# Editing a minibinder against a thioesterase domain-containing protein

The target was a thioesterase domain-containing protein from Alphaproteobacteria.

Target sequence: MSQMTAAEANTFLSGAFKSSGNRSEVTLMEKGRAVVRLVADETHLRPGGYISGPTQMSLVDTVAYMAVMTLTGHEPMTVTSNLNINFLRPCIGPVVVADARVMKIGQALAVMDVDVRIEGAEKAASHAIVTYALPRKPEAGA

Starting binder: GRRLRISLTVPMPNPRSPGGRLMLMTVTVPDVDDEEERAWALGEMRDLLREFYRLSPDYPAAIAQLDAFAREHGLITFADYLAELAR

Co-folded model of the target and the binder:
């Protein structure tokens, strides 16, 4: 059972990222998995009609964070430690879907696998591995 | 073939960390054989640099790396790319 519902995730997303173009929607929150959907507009495109790399990277970071919160619940102190993204093929809209799965979560780190694709496409436009640093719990009985 | 790889250190505010933290971002585009795919791949890298230009101390080195790649393949420089976008 996810520690956070999609409704809760969307409320958090609109409050935390409203000024950065919160045009995306969380469509799935399951234990260890989250999905975000974006209907692209002209602000998401670069010359040639491609959905831009920065747009894809933003979706990656957002959906990976949502995926971690399915396991931790609300955790605002989680910090991106590393993001490795591979652009595999051009991303041409209109709807982009980012799908994240937690590969490993421990006391200090969480590792997520993320696919970004046009809705309905068989192949991903980009793929990323995201590592988050999780907040340490205070030492008991020092 | 050869992969185009750029690693950026992005010193940016992080709403998930009150003190702000550097994020290491590694961007990789697969080795591409034709001119259109190389131009597309370079465009992806350039857009990432443009979006984070003011946030990374590594931008001069990354720009030099992209410009070397562009010269090798007969493509325009990063500065000329920005000028094209402004028109």
């Amino acid at each position: 059972m996810s520690q956070m519902t999609a409704a809760e995730a969307n409320t958090f997303l609109s409050g935390a990222f409203k000024s950065s173009g919160n045009r995306s929607e969380v469509t799935l929150m399951e234990k260890g998995r989250a999905v975000v959907r974006l209907v692209a507009d002209e602000t998401h495109l670069r010359p040639g009609g491609y959905i831009s790399g920065p747009t894809q990277m933003s979706l990656v970071d957002t959906v990976a964070y949502m995926a971690v919160m399915t396991l931790t619940g609300h955790e605002p102190m989680t910090v991106t430690s590393n993001l490795n993204i591979n652009f595999l093929r051009p991303c041409i809209g209109p709807v982009v879907v980012a799908d994240a799965r937690v590969m490993k979560i421990g006391q200090a780190l969480a590792v997520m696998d993320v696919d970004v694709r046009i809705e309905g496409a068989e192949k991903a436009a980009s793929h990323a591995i995201v590592t988050y640093a999780l907040p340490r719990k205070p030492e008991a009985g020092a | 073939g050869r992969r185009l790889r750029i690693s950026l250190t992005v010193p940016m505010p992080n709403p998930r960390s009150p003190g702000g933290r550097l994020m290491l971002m590694t961007v990789t585009v697969p080795d591409v054989d034709d001119e259109e795919e190389r131009a597309w791949a370079l465009g992806e890298m350039r857009d990432l640099l443009r979006e984070f230009y003011r946030l990374s101390p590594d931008y001069p080195a990354a720009i030099a790396q992209l410009d070397a790649f562009a010269r090798e393949h007969g493509l325009i420089t990063f500065a000329d790319y920005l000028a094209e976008l402004a028109r």

Every structure and outcome here reflects a computed prediction of the interface, and none was measured in a lab.

## Variant 1

V27Y came out behind the starting design in the prediction and was dropped. The binder's Val27, on its second strand, had rested against target Ile85 and Phe87. With tyrosine, the binder could not be placed reliably, perhaps because the larger ring did not fit this hydrophobic spot.

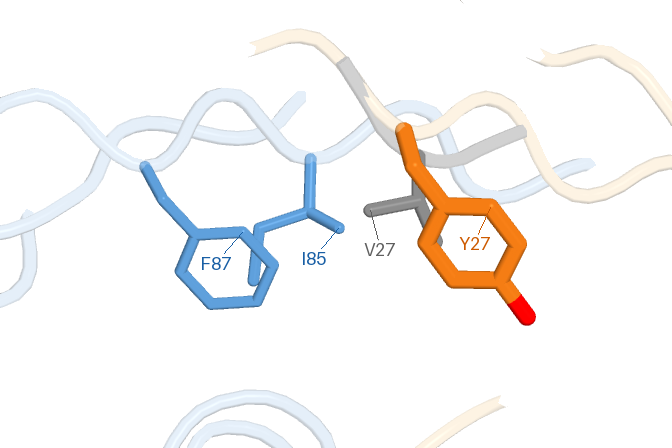
V27Y beside target Ile85 and Phe87, with the old side chain gray, the new one orange and target residues blue. These views use one predicted model apiece and draw its polar contacts as dashes; the text goes by what most predictions agree on, which may be fewer bonds.

## Variant 2

P18R+M25I+L48F was expected to enhance affinity and became the working design. Binder loop position 18 had no lasting target contact before or after. On the strand, Ile25 kept methionine's contacts with target Met57 and Leu83. In the first helix, Phe48 touched only target Met57, whereas leucine had also reached Gly53, Pro54 and Phe87. Isoleucine's preference for strands may have helped, but the contacts did not explain the gain.

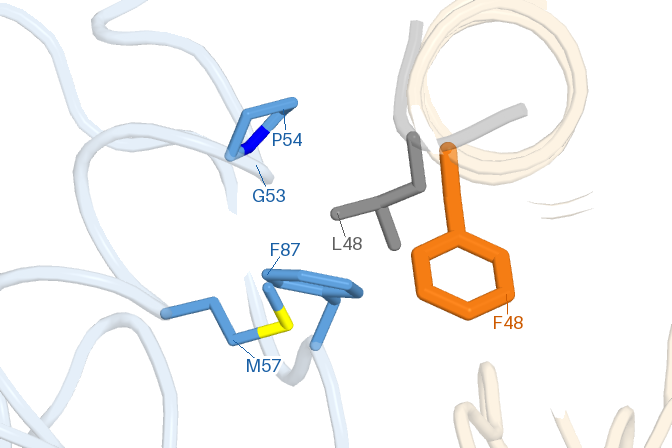
L48F with target Gly53, Pro54, Met57 and Phe87.

## Variant 3

The predicted effect of S17V+W40V+D47S was strongly negative, and the edits were discarded. No dependable pose emerged. In the binder's first helix, Trp40 had covered target Tyr50 and Phe87 through Pro90, and Asp47 had met target Arg46 and Pro54. Loop residue Ser17 had only grazed target Val79. Losing tryptophan's broad surface was a plausible cause, though it was not tested alone.

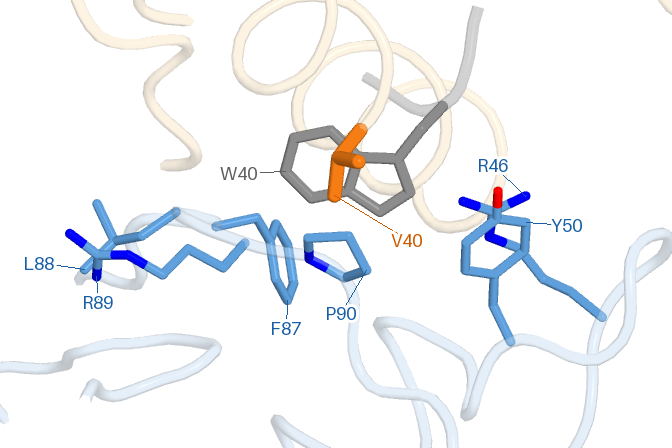
W40V with target Arg46, Tyr50 and Phe87 through Pro90.

## Variant 4

V27Y, now made on the updated working design, was expected to reduce affinity sharply and was rejected. Again the binder's placement became uncertain, suggesting that the space beside target Ile85 and Phe87 still suited compact valine.

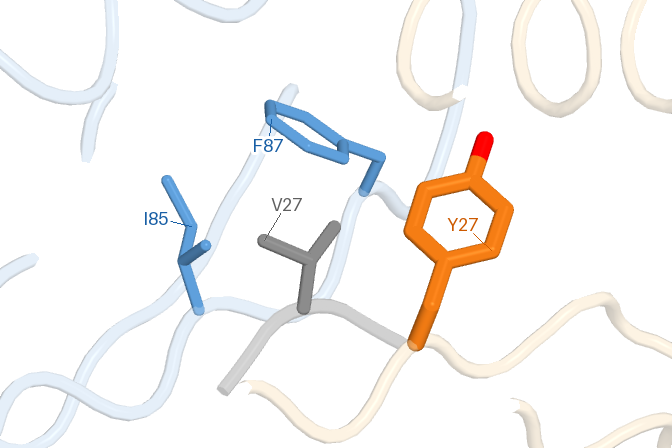
V27Y laid onto the earlier design's pose, beside target Ile85 and Phe87.

## Variant 5

L24A+V27F+T28L fell far behind in the prediction and was not kept. The binder's Leu24 had formed backbone hydrogen bonds with target Ser81 and Leu83, and its Thr28 with target Ile85 and Phe87, pairing the two strands. The variant had no reliable pose. A ring replacing Val27, or the loss of strand-favoring threonine, may have disturbed that pairing.

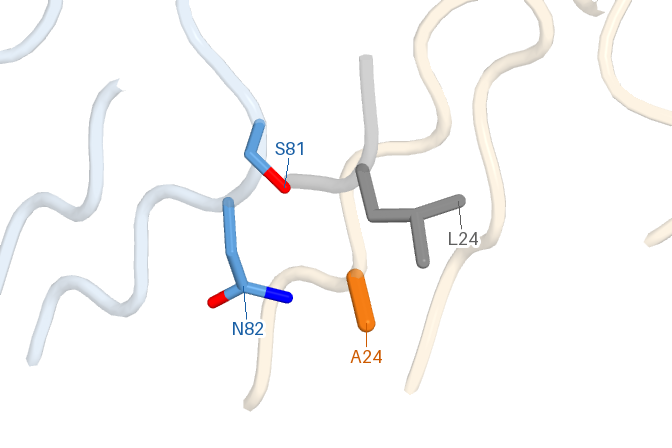
L24A superimposed on the earlier design's pose, near target Ser81 and Asn82.

## Variant 6

I25M+P30N+L85A was expected to be a weaker binder, so the working design stood. Binder Met25 retained target Met57 but lost Leu83. In the loop after the strand, Asn30 exchanged proline's packing against target Leu88 for glancing contacts with Asn86 and Phe87. Ala85, in the binder's third helix, lost a faint touch on target Pro47. Thinner hydrophobic packing could account for the decline.

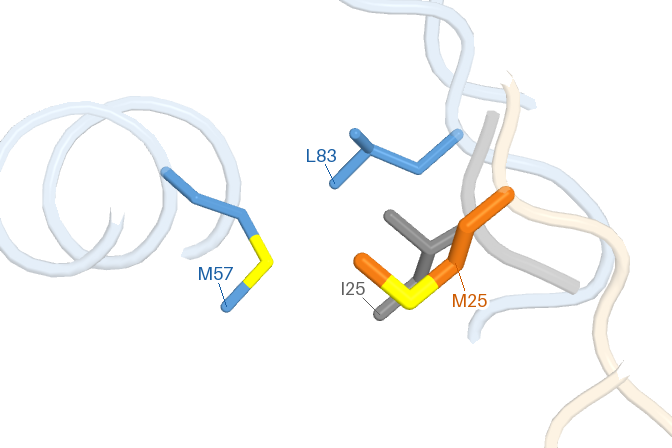
I25M with target Met57 and Leu83.

## Variant 7

V27D+E44W+F48L had a large negative predicted effect and was set aside. Binder Glu44, in the first helix, had formed a salt bridge with target Arg46 and a hydrogen bond to the Gly53 backbone, while binder Phe48 had met target Met57. No trustworthy pose remained. Placing charged Asp27 by target Ile85 and Phe87 was probably costly, and Trp44 may have added crowding.

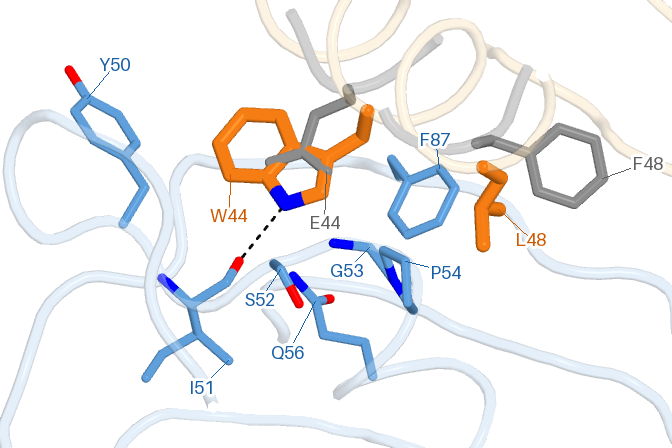
E44W+F48L with target Tyr50 through Pro54, Gln56 and Phe87.

## Variant 8

L24P+E44D+E51R was expected to be a much weaker binder and went no further. Its position on the target was unresolved. Proline lacks an amide hydrogen, so it probably disrupted the backbone pairing of binder Leu24 with target Ser81 and Leu83. The other edits shortened the acid that had reached target Arg46 and reversed a helix charge beside target Pro54.

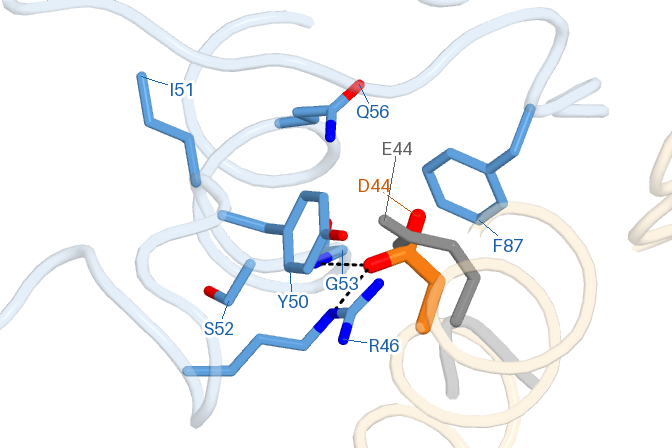
E44D among target residues including Arg46, Tyr50, Gly53 and Phe87.

## Variant 9

With S17F+T28N+W40H, the design came out far behind in the prediction, and none of the edits was retained. The binder could not be positioned with confidence. Histidine offered less surface than Trp40 for the target patch around Tyr50 and Pro90, asparagine was less suited to the paired strand, and Phe17 added bulk to the binder loop near target Val79. Any of these could have contributed.

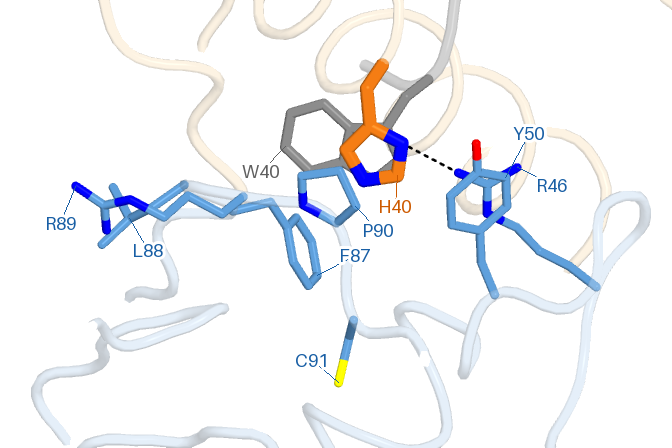
W40H with target Arg46, Tyr50 and Phe87 through Cys91.

## Variant 10

The predicted effect of N14D+E44I was positive, and both edits were carried forward. Binder Ile44 settled against target Phe87, giving up glutamate's bonds to Arg46 and Gly53. Loop residue Asp14 lost asparagine's hydrogen bond to target Thr80 and only brushed Val79. Binder Arg16 moved its hydrogen bond from the backbone of target Thr78 to that of Leu134, while binder Trp40 and Asp47 each lost a contact with target Arg46. Hydrophobic packing may have outweighed these losses, although neither edit was isolated.

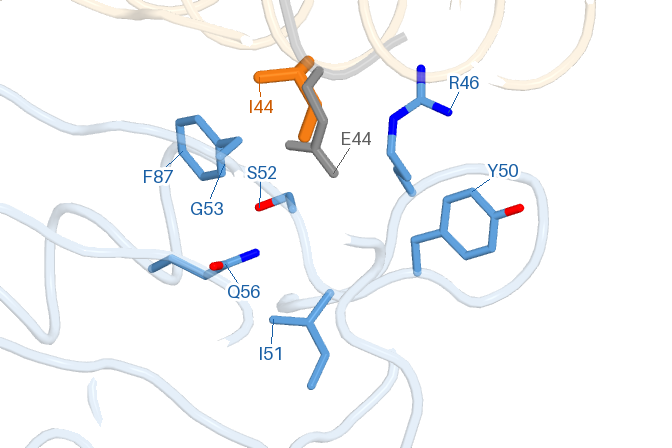
E44I among target residues including Arg46, Tyr50, Gly53 and Phe87.

## Variant 11

R21V+F48Y was expected to reduce affinity greatly and was dropped. Binder strand position 21 skimmed target Val79 either way. By now binder Phe48 lay against target Gly53, Pro54, Met57 and Phe87, and tyrosine kept these contacts while adding a hydrogen bond to the Gly53 backbone. That bond may not have repaid the cost of burying a hydroxyl. The binder's Pro15 and Arg16 also lost contacts with target Met77, Leu134 and Pro135.

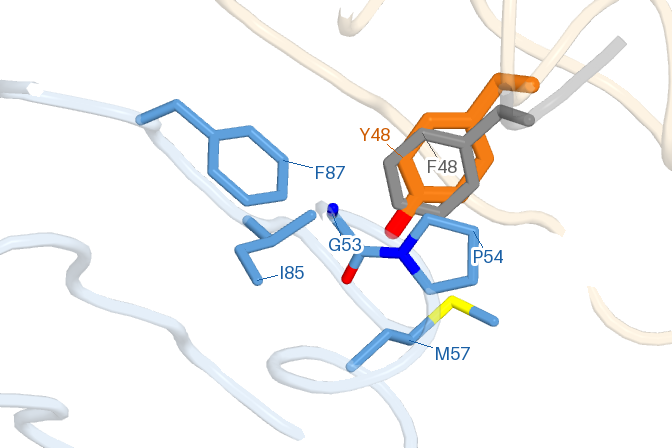
F48Y with target Gly53, Pro54, Met57, Ile85 and Phe87.

## Variant 12

R2E+L85A came out ahead in the prediction and became the working design. Neither new residue held a target contact, and binder Leu85 had only grazed target Pro47. Elsewhere, binder Val29 gained target Phe87 and binder Ile44 gained target Tyr50 and Gly53, so the benefit may have been indirect. The loop contacts lost in variant 11 vanished here too, suggesting they were dispensable.

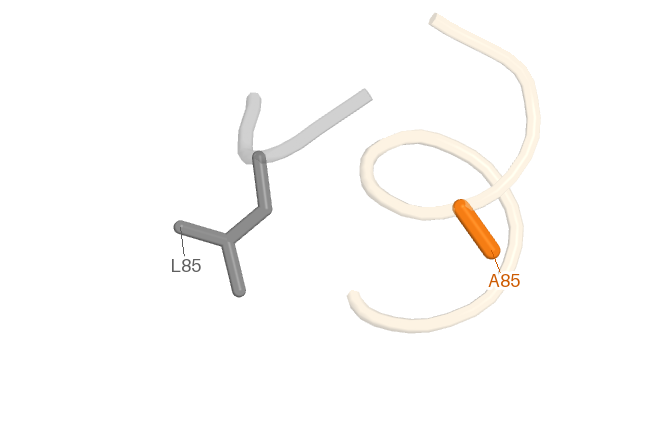
L85A with the old binder laid onto the new pose and no target residue close enough to draw.

## Variant 13

I44N+D47I+E51F was expected to be a far weaker binder and was discarded. Along the binder's first helix, Asn44 gained a hydrogen bond to target Arg46 and kept Phe87 but lost Tyr50 and Gly53. Ile47 gave up aspartate's salt bridge with target Arg46 and its contact with Pro54, which binder Phe51 now leaned on. Binder Thr28 also lost its backbone bond to target Phe87. The new contacts apparently could not offset these losses.

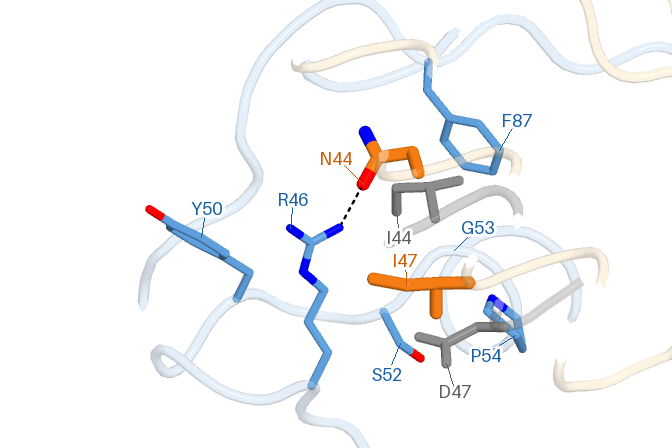
I44N+D47I with target Arg46, Tyr50, Ser52 through Pro54 and Phe87.

## Variant 14

For P15W+S17I+I44Y, the predicted effect was strongly negative, leaving the working design unchanged. In the binder loop, Trp15 extended proline's contact with target Ala16 to Phe12, Phe17 and Tyr65, and binder Ile17 reached target Val79. Tyr44 met target Tyr50, Ser52, Phe87 and Pro90 and hydrogen-bonded to the Cys91 backbone. However, binder Phe48 lost target Gly53 and Phe87, and binder Asp47 lost target Pro54. The added bulk may have unseated the helix.

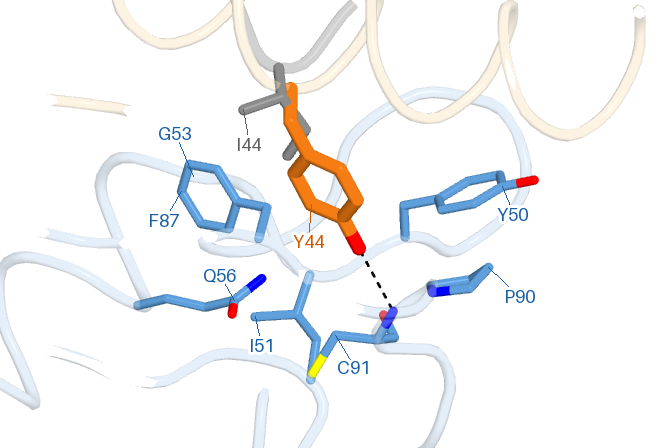
I44Y among target residues including Tyr50, Gly53, Phe87, Pro90 and Cys91.

## Variant 15

D33S was expected to enhance affinity and was adopted. This binder loop position had no persistent target contact in either form. Binder Thr28, Val29 and Ile44 lost packing with target Asn86, Phe87 and Tyr50, respectively, so the contacts offered no explanation for the gain.

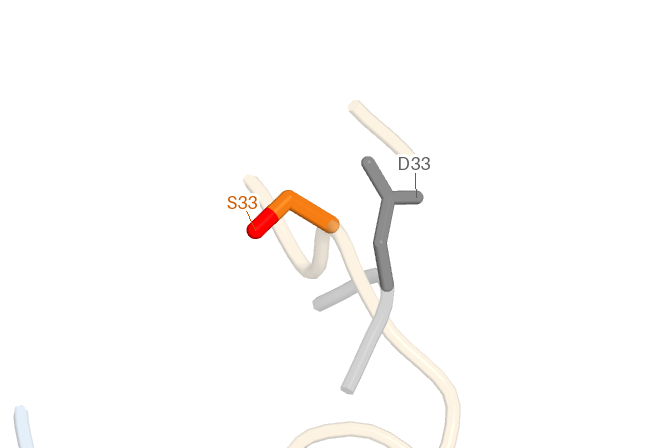
D33S, with no target residue near enough to be shown.

## Variant 16

R18P+I25M+P30A came out far behind in the prediction and was not retained. Binder position 18 still made no steady contact, and Met25 pressed more closely on target Met57 and Leu83 than isoleucine had. Ala30 lost proline's contact with target Leu88 and only brushed Phe87. As in variant 6, Ile25 and Pro30 were replaced together, so their contributions could not be separated.

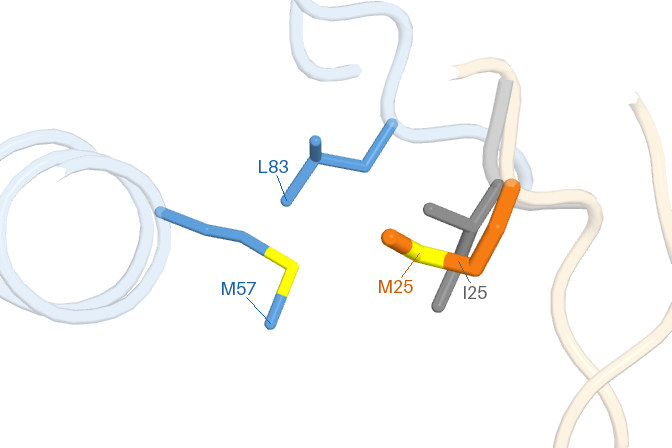
I25M beside target Met57 and Leu83.

## Variant 17

T28S+V29L+I44S was expected to reduce affinity substantially and was rejected. Binder Ser28 preserved the backbone pairing and added target Asn86, while Leu29 made fuller contact with target Phe87. Ser44, however, lost isoleucine's hold on that ring. Both this loss and the removal of two β-branched, strand-favoring residues were plausible causes.

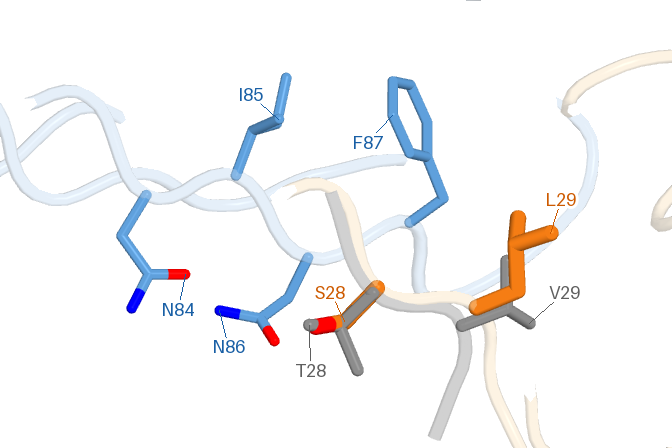
T28S+V29L with target Asn84 through Phe87.

## Variant 18

M23F+V27L had a negative predicted effect and was not kept. On the binder strand, Phe23 added target Ser81 to methionine's contact with Thr80. Leu27 kept target Phe87 but lost Ile85, consistent with valine's shape fitting better, although either edit could have been responsible.

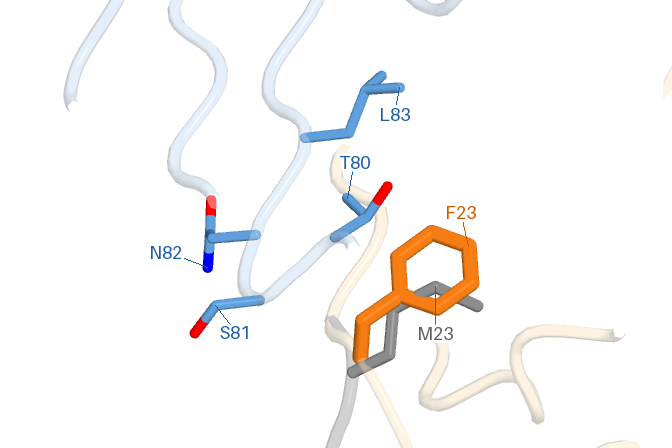
M23F with target Thr80 through Leu83.

## The final design

Variant 15 was the best overall and came out far ahead of the start in the prediction, with a confidently modelled interface. It carried R2E+N14D+P18R+M25I+D33S+E44I+L48F+L85A.

Final binder: GERLRISLTVPMPDPRSRGGRLMLITVTVPDVSDEEERAWALGIMRDFLREFYRLSPDYPAAIAQLDAFAREHGLITFADYLAEAAR

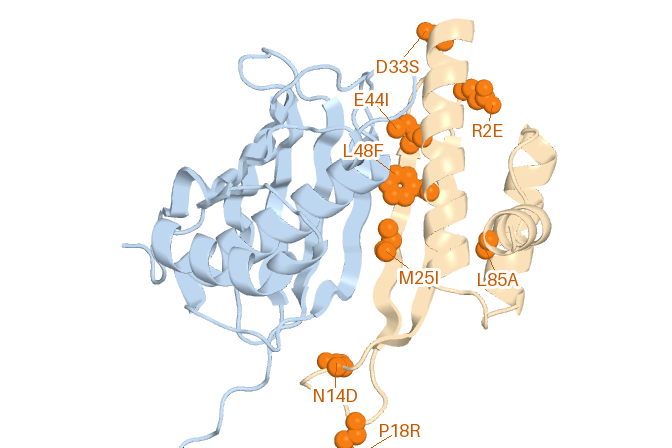
The final complex, with the target pale blue, the binder pale orange and side chains that differ from the start as orange spheres.

## What this target wants from a binder

The predictions favored a binder strand whose positions 24, 26 and 28 paired through the backbone with target Ser81, Leu83, Ile85 and Phe87. Compact, hydrophobic Val27 suited target Ile85 and Phe87. Binder Ile25 and Pro30, the latter against target Leu88, were favored as a pair.

On the binder's first helix, they favored nonpolar side chains around target Phe87: broad Trp40, branched Ile44 and aromatic Phe48, which also covered target Gly53, Pro54 and Met57. Binder Asp47 supplied a negative charge for target Arg46.

They disfavored tyrosine at binder position 27 most directly. Combined edits also argued against other large or charged residues there, proline in the paired strand, smaller residues at 40, polar or aromatic residues at 44, loss of the acid at 47 and a hydroxyl at 48. Extra contacts alone did not ensure higher predicted affinity, and some gains came from positions with little or no target contact.